Binder substitutions against rabbit zinc finger protein 717

The target is zinc finger protein 717 from Oryctolagus cuniculus.

Target sequence: MAFEDLAVYFTWEEWQNMNKAQKILYRDEMLETYSSLLFLGHCITKPDLIFKLEQGAEPWMVSEFLNQNLPVKPYECNNCGKAFSYKSQLIIHQRIHTGEKP

Starting binder sequence: SEDIEEIELIIRYRLLLLQLFADAVRLLARSKGRSKKKRKKIKKFEKRVEKAIKLLDKIRKKPSKKDMKKAEEIIKELEKAIEELEQ

Predicted structure:
């Protein structure tokens, strides 16, 4: 049983739909899972997800980023040049340009 | 040892519950603009998962085979419930 096989990840859109209590529950459960696996000797290195959670960073990921070949913010808006980590962030952002431009 | 096996089982159940929690979050996100009745069912399911997670935390602090069997039954009920919500 390795942490990577059991880790739960969210996209930005999914993360944005979580309230504060849900985010805290997720953080606490992931950290407890890591601690338990470490205690049992199943984990040798600290996963990036755990490092982010300990520092209070937002843990959402682009599913394609799991290959670790993609830029941090690969989804750029053609209208204004803003860059996003997830496609859903870009799609939601682009709505401000559609139908509202003169 | 028996203690190690029990700890591993608690970890497996905790991870299953976390996966069920994530499934509920994903269903809720996908249900925007859909029936308020279905959204209420998803939120109620999520609260049941939260309660089960608390039961596992209690078991970690005070091991009990009775509470472990209760957790197993709750997890089975939740797995069945999520299948119905995904339709």
């Amino acid at each position: 049983m390795a942490f990577e096989d059991l880790a739960v990840y969210f996209t930005w859109e999914e993360w944005q739909n979580m309230n504060k209590a849900q985010k805290i529950l997720y953080r606490d459960e992931m950290l407890e899972t890591y601690s338990s696996l470490l205690f049992l000797g199943h984990c040798i290195t600290k996963p990036d997800l755990i490092f982010k959670l300990e520092q209070g960073a937002e843990p959402w990921m682009v599913s394609e980023f799991l290959n670790q070949n993609l830029p941090v913010k690969p989804y750029e808006c053609n209208n204004c040049g803003k860059a996003f980590s997830y496609k859903s962030q870009l799609i939601i952002h682009q709505r401000i340009h559609t139908g509202e431009k003169p | 040892s028996e203690d190690i096996e029990e700890i591993e089982l608690i970890i497996r159940y905790r991870l299953l519950l976390l996966q069920l929690f994530a499934d509920a979050v994903r269903l809720l996100a996908r249900s925007k603009g859909r029936s308020k009745k279905k959204r209420k069912k998803i939120k109620k399911f999520e609260k049941r998962v939260e309660k089960a997670i608390k039961l596992l935390d209690k078991i970690r602090k005070k091991p009990s085979k009775k509470d472990m069997k209760k957790a197993e039954e709750i997890i089975k009920e939740l797995e069945k419930a999520i299948e119905e919500l995904e339709q």

All structures and binding effects here are computed, and none are measured.

Would glutamine in place of the binder's Arg12, with leucine in place of Gln19, be a gain or a loss for binding?

Prediction: Neither. On the binder's first helix, Gln12 keeps the target's Met1 and adds Ile92 and Arg95. Leu19 trades a faint touch on target Val8 for Tyr86 and Gln89. Packing lost by the second helix may offset these additions. The starting binder remains the working design.

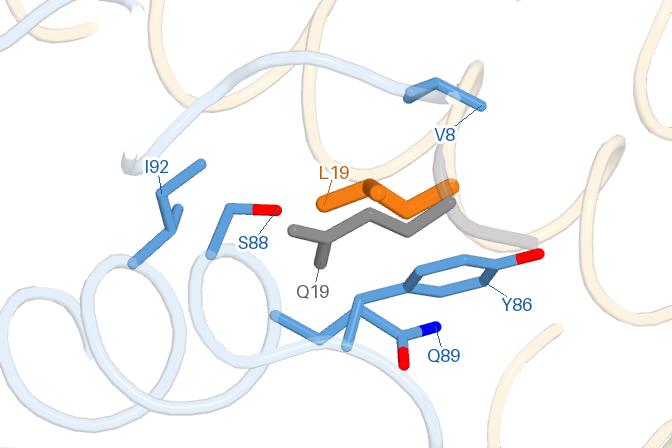
Leucine in place of Gln19 near target Val8, Tyr86 and Gln89, with the old binder overlaid on the new pose (old side chain gray, new orange, target residues blue). Throughout, dashed lines are the polar contacts of just the one model drawn; the discussion ignores those that don't recur across predictions.

Is a candidate with leucine in place of Glu8 and arginine in place of Leu18 worse at binding than the working design?

Prediction: Yes, far worse. Glu8 hydrogen-bonds to the target's His42, and Leu18 nestles against its Val8, Tyr26, Glu29 and Met30. The candidate has no reliable bound arrangement. Leucine cannot make that hydrogen bond, and arginine brings charge to a largely greasy patch, so either could be responsible.

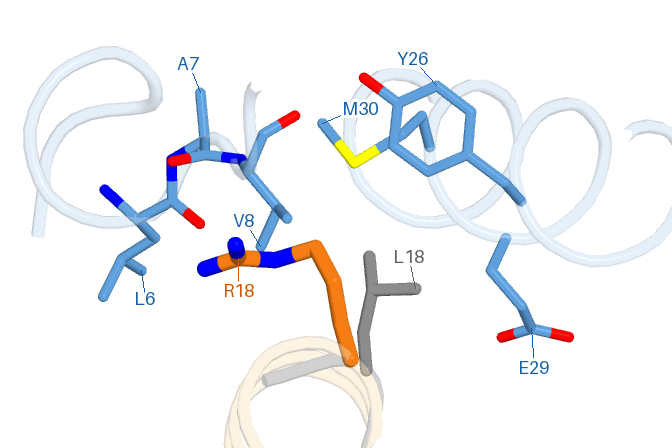
Arginine in place of Leu18, overlaid on the earlier pose near target Val8, Tyr26, Glu29 and Met30.

How would binding shift with arginine in place of Gln19?

Prediction: It would probably strengthen. Gln19 only grazes the target's Val8, whereas Arg19 hydrogen-bonds to the backbone of target Asp5. A longer side chain able to reach a backbone oxygen plausibly explains the gain. Arg19 joins the working design.

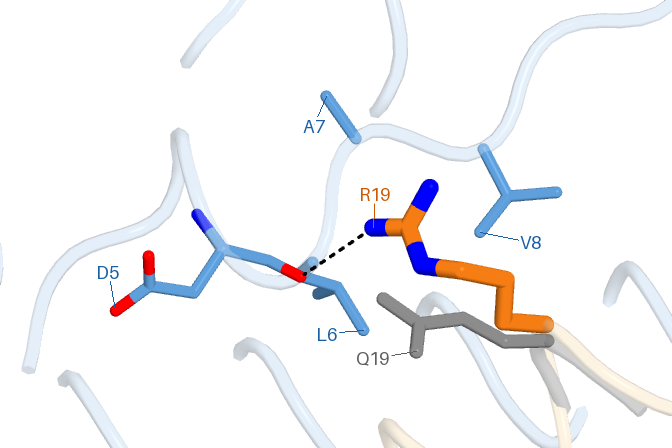
Arginine in place of Gln19, beside target Asp5 and Val8.

Does valine in place of Ala29, with threonine in place of Ser31, help, hurt or leave binding unchanged?

Prediction: It helps. Late in the first helix, Ala29 meets only the target's Asn17, while the larger Val29 also covers Glu13 and Glu14. Neither serine nor threonine at 31 makes a lasting target contact. Valine looks the likelier cause, though it is not tested alone. Both are carried forward.

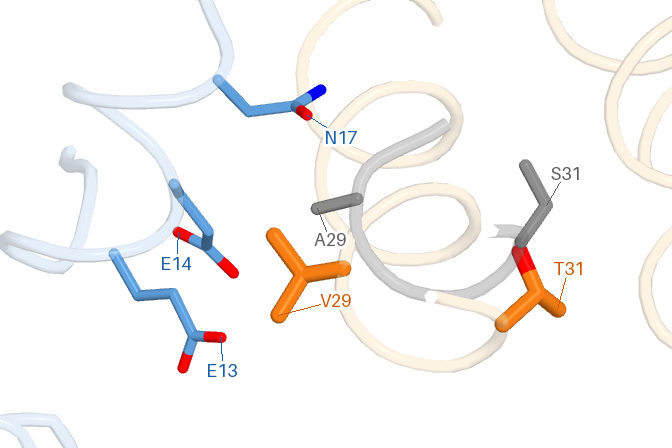
Valine in place of Ala29 and threonine in place of Ser31, with target Glu13, Glu14 and Asn17.

Is glutamine in place of Glu8, with tyrosine in place of Phe21, an upgrade or a downgrade for binding?

Prediction: A large downgrade. Gln8 gives up the hydrogen bond to target His42 and merely brushes it. Phe21 rests on the target's Phe10, Met18 and Gln22, but Tyr21 lies against Gln22 and Leu25. The added hydroxyl may draw the ring away from its nonpolar partners. Neither substitution is kept.

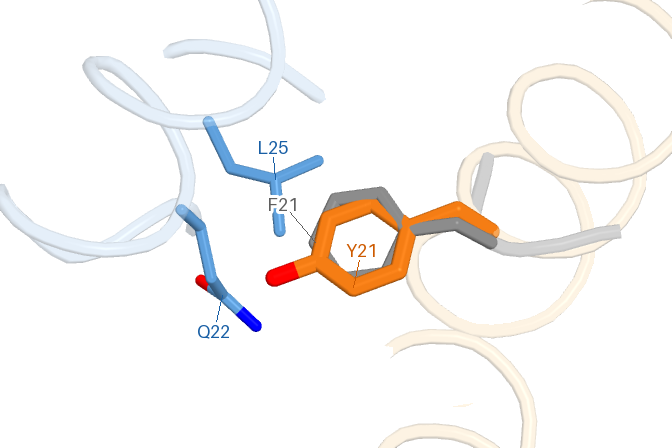
Tyrosine in place of Phe21 near target Gln22 and Leu25, with the old binder overlaid on the new pose.

Does glycine in place of Leu18, with arginine in place of Val25, reduce the binder's hold on the target?

Prediction: Yes, the hold is greatly reduced. Leu18 contacts the target's Val8, Glu29 and Met30, and Val25 its Phe10, Glu14 and Met18. No dependable placement emerges for the candidate. Glycine removes a side chain and tends to loosen helices, while arginine may be too large and charged for the site at 25.

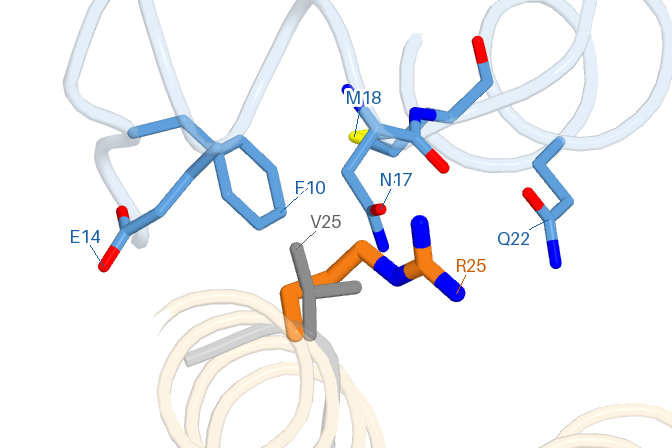
Arginine in place of Val25, overlaid on the earlier pose near target Phe10, Glu14 and Met18.

Would lysine in place of Arg26, with leucine in place of Val29, be a gain or a loss?

Prediction: A large loss. Arg26 scarcely meets the target's Glu14 in the working design, and Lys26 actually adds packing there and on Phe10. Leu29 keeps target Asn17 but loses Glu13 and Glu14, suggesting a poorer fit than valine. These contacts do not fully explain so large a drop.

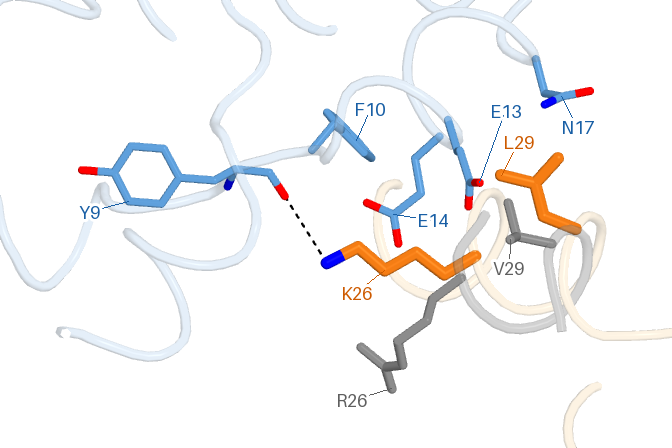
Leucine in place of Val29 and lysine in place of Arg26, with target Phe10, Glu13, Glu14 and Asn17.

Is a candidate with glutamate in place of Arg12 and glutamine in place of Arg19 worse at binding?

Prediction: No, the two designs are comparable. Glu12 keeps the target's Met1, adds Gln89 and Ile92, and hydrogen-bonds to Ser88. Gln19 forfeits the backbone bond to target Asp5. Since arginine at 19 helped on its own, Glu12 may be compensating for its removal. The working design stays as it is.

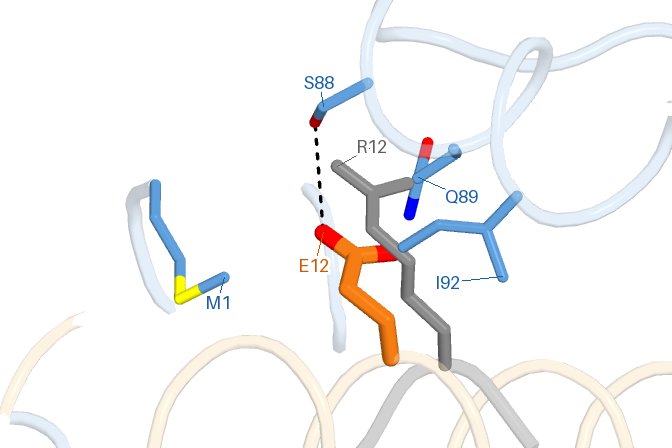
Glutamate in place of Arg12 near target Met1, Ser88, Gln89 and Ile92, with the old binder overlaid on the new pose.

How would binding shift with threonine in place of Ala22 and arginine in place of Val29?

Prediction: It would likely weaken sharply. The binder docks differently. Position 22 leaves the target's Phe10 for Glu32 and Thr33, and position 29 leaves Glu13, Glu14 and Asn17 to hydrogen-bond with Ser35 and lean on Phe39. One or both larger, more polar side chains may not fit the original arrangement.

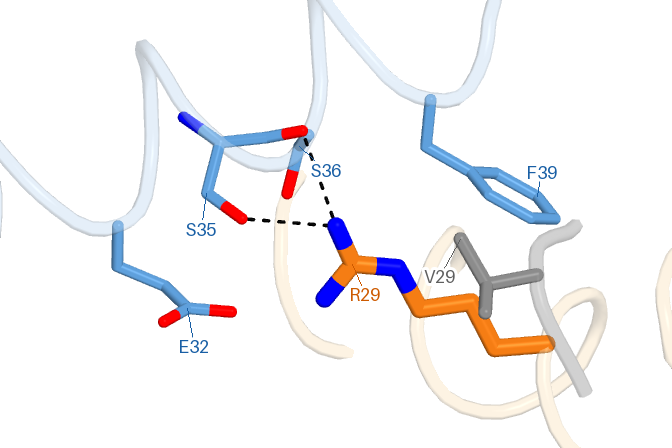
Arginine in place of Val29 near target Ser35 and Phe39, with the old binder overlaid on the new pose.

Does glutamate in place of Ile53 help, hurt or make no difference?

Prediction: It hurts. From the second helix, Ile53 lies on the target's Leu25 and Glu29. Glu53 keeps Leu25 but moves from Glu29 to Gln22. A negative charge probably suits neither the greasy leucine nor the neighboring acid, and Ile53 stays.

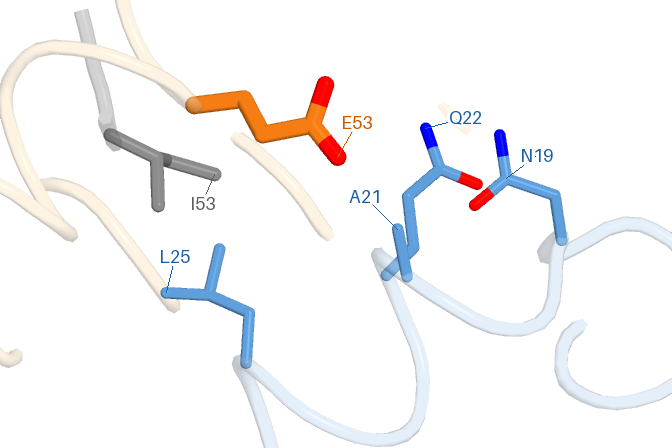
Glutamate in place of Ile53 near target Gln22 and Leu25, with the old binder overlaid on the new pose.

Is glutamine in place of Ile4, with serine in place of Phe21, an upgrade or a downgrade?

Prediction: A large downgrade. The binder shifts, and neither new side chain holds a target contact. Ile4 only skims the target's Leu40, whereas Phe21 covers Phe10, Met18 and Gln22, so losing the ring is probably the greater cost.

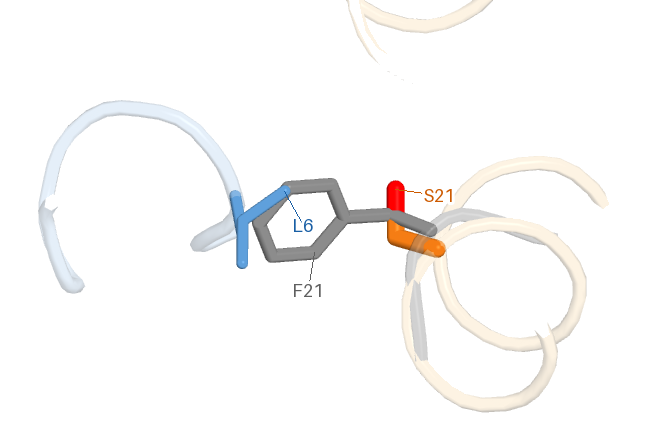
Serine in place of Phe21, with target Leu6 drawn and the old binder overlaid on the new pose.

Does tryptophan in place of Arg12, with tyrosine in place of Phe21, loosen the binder's hold?

Prediction: Yes, the hold is reduced. Trp12 spreads beyond the target's Met1 to Leu6, Lys87, Ser88, Ile91 and Ile92. Tyr21 again abandons target Phe10 and Met18. Both tyrosine candidates fare poorly, which casts suspicion on the hydroxyl, although each carries a second substitution.

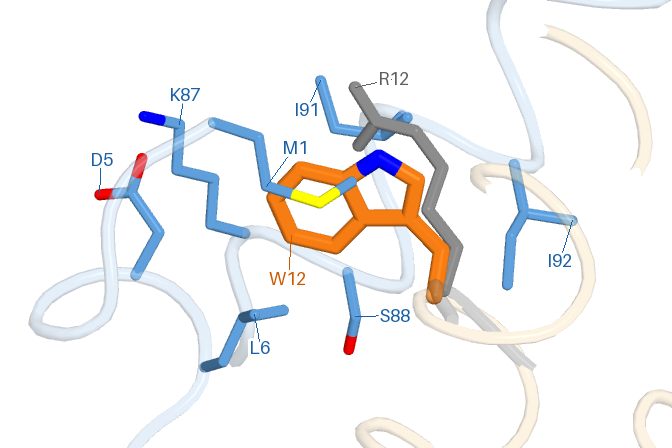
Tryptophan in place of Arg12 near target Met1, Leu6, Ser88 and Ile92, with the old binder overlaid on the new pose.

Would alanine in place of Leu15, with phenylalanine in place of Ile53, be a gain or a loss?

Prediction: A gain. Ala15 keeps the target's Leu6 and releases Thr33, while Phe53 meets the same Leu25 and Glu29 as isoleucine. The binder's Arg26 now packs against target Glu14 and hydrogen-bonds to the Tyr9 backbone. Alanine may let the first helix settle, or the ring may cover Leu25 better. Both enter the working design.

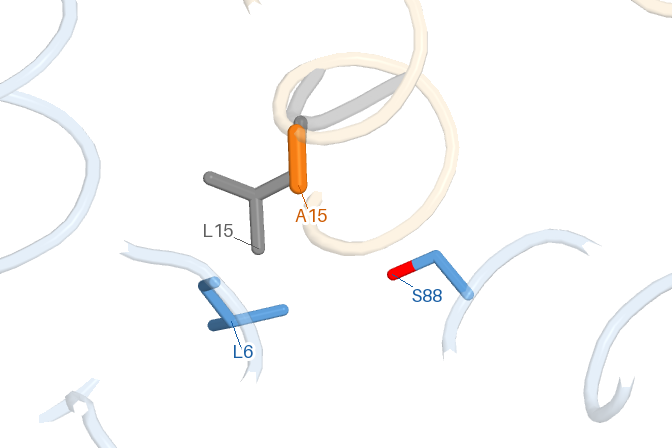
Alanine in place of Leu15 near target Leu6 and Ser88, with the old binder overlaid on the new pose.

Is a candidate with methionine in place of both Ala22 and Val29 worse at binding?

Prediction: Yes, worse. Met22 extends past the target's Phe10 to Val8, Met18 and Tyr26, but the binder's Leu18 loses its own contact with Tyr26. Met29 keeps target Asn17 and exchanges Glu13 and Glu14 for Met18. The extra bulk may crowd an already snug surface.

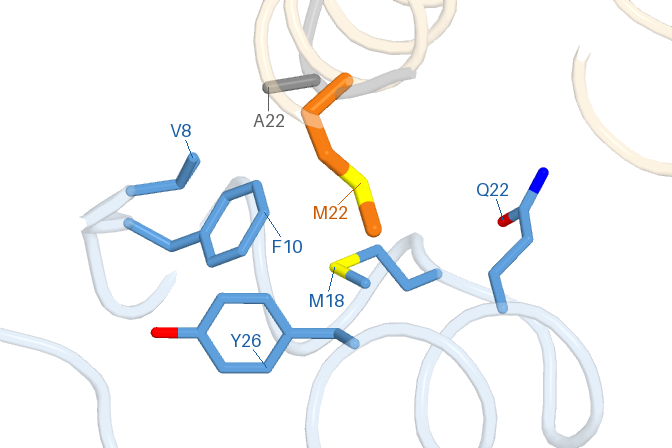
Methionine in place of Ala22, among target Val8, Phe10, Met18 and Tyr26.

How would binding shift with threonine in place of Phe53?

Prediction: It would likely weaken. Thr53 still reaches the target's Glu29 but no longer Leu25. Together with the glutamate result, this suggests that position 53 needs a sizeable nonpolar side chain. Phe53 stays.

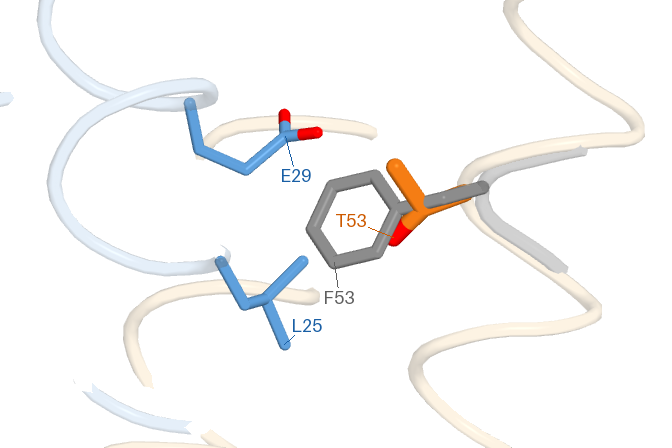
Threonine in place of Phe53, with target Leu25 and Glu29.

Does phenylalanine in place of Arg12, with alanine in place of Arg19, help, hurt or make no difference?

Prediction: It hurts. Phe12 keeps the target's Ile91 and adds Arg95 but loses Met1 and Ile92. Arg19, which now hydrogen-bonds to the backbone of target Ala7 and rests on Val8 and Tyr86, gives way to a methyl group against Lys87 and Ser88. The binder's Arg26 also loses its backbone bond, and both missing bonds may contribute.

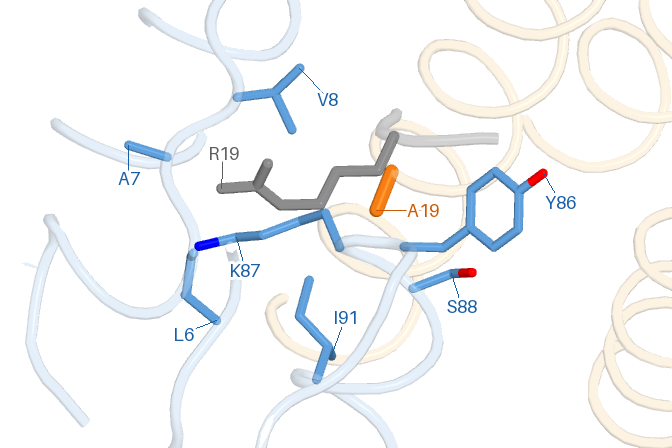
Alanine in place of Arg19, with target Ala7, Val8, Tyr86, Lys87 and Ser88.

Is glutamate in place of Asp23, with tyrosine in place of Glu46, an upgrade or a downgrade?

Prediction: A downgrade. Glu23 hydrogen-bonds to the target's Tyr86, where Asp23 has no lasting partner. On the second helix, however, Tyr46 loses the hydrogen bond to target Gln22 and hardly reaches it. The binder's Arg26 again releases the Tyr9 backbone, and these losses may outweigh the new bond.

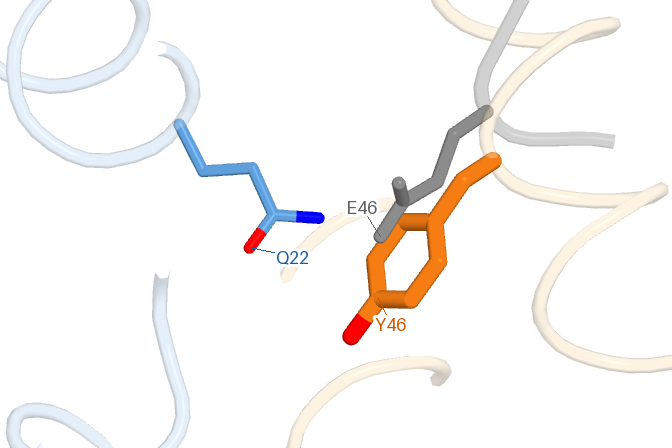
Tyrosine in place of Glu46, beside target Gln22.

The best design carries Ala15, Arg19, Val29, Thr31 and Phe53. Its interface is modelled with confidence, and it is predicted to bind far better than the starting binder.

Final binder sequence: SEDIEEIELIIRYRALLLRLFADAVRLLVRTKGRSKKKRKKIKKFEKRVEKAFKLLDKIRKKPSKKDMKKAEEIIKELEKAIEELEQ

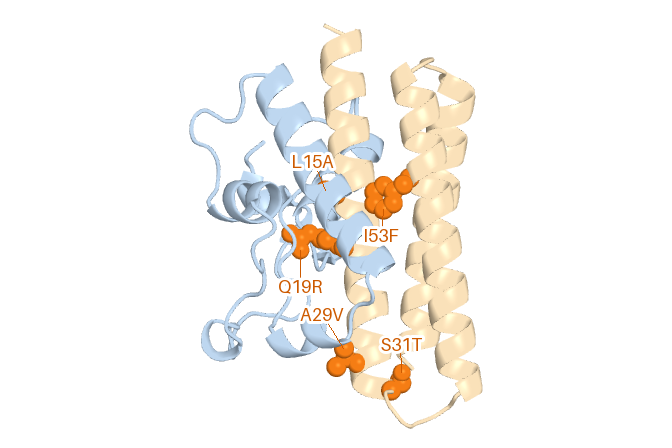
The whole final complex, with the target pale blue, the binder pale orange and the side chains that differ from the start as orange spheres.

The predictions favor a nonpolar strip along the binder's first helix. Leu18 sits against the target's Val8, Tyr26 and Met30, Phe21 against its Met18 and Leu25, and Val25 against its Phe10 and Met18. Compact side chains appear to suit positions 15, 22 and 29, with alanine at the first two and valine at the third. On the second helix, position 53 favors a substantial nonpolar group over target Leu25.

Around this strip, the predictions favor polar side chains that reach a partner: Arg19 and Arg26 to the target's backbone, Glu8 to its His42, and Glu46 to its Gln22. The binder's Arg14 and Arg60 form salt bridges with target Glu29 and Glu32, though neither is varied here. Position 12 seems tolerant of other polar residues.

The predictions disfavor glutamate or threonine at 53. Less certainly, because the substitutions come in pairs, they disfavor arginine at 18 or 25, glycine at 18, tyrosine or serine at 21, and added bulk at 22 or beyond valine at 29. Touching more of this target does not by itself improve predicted binding.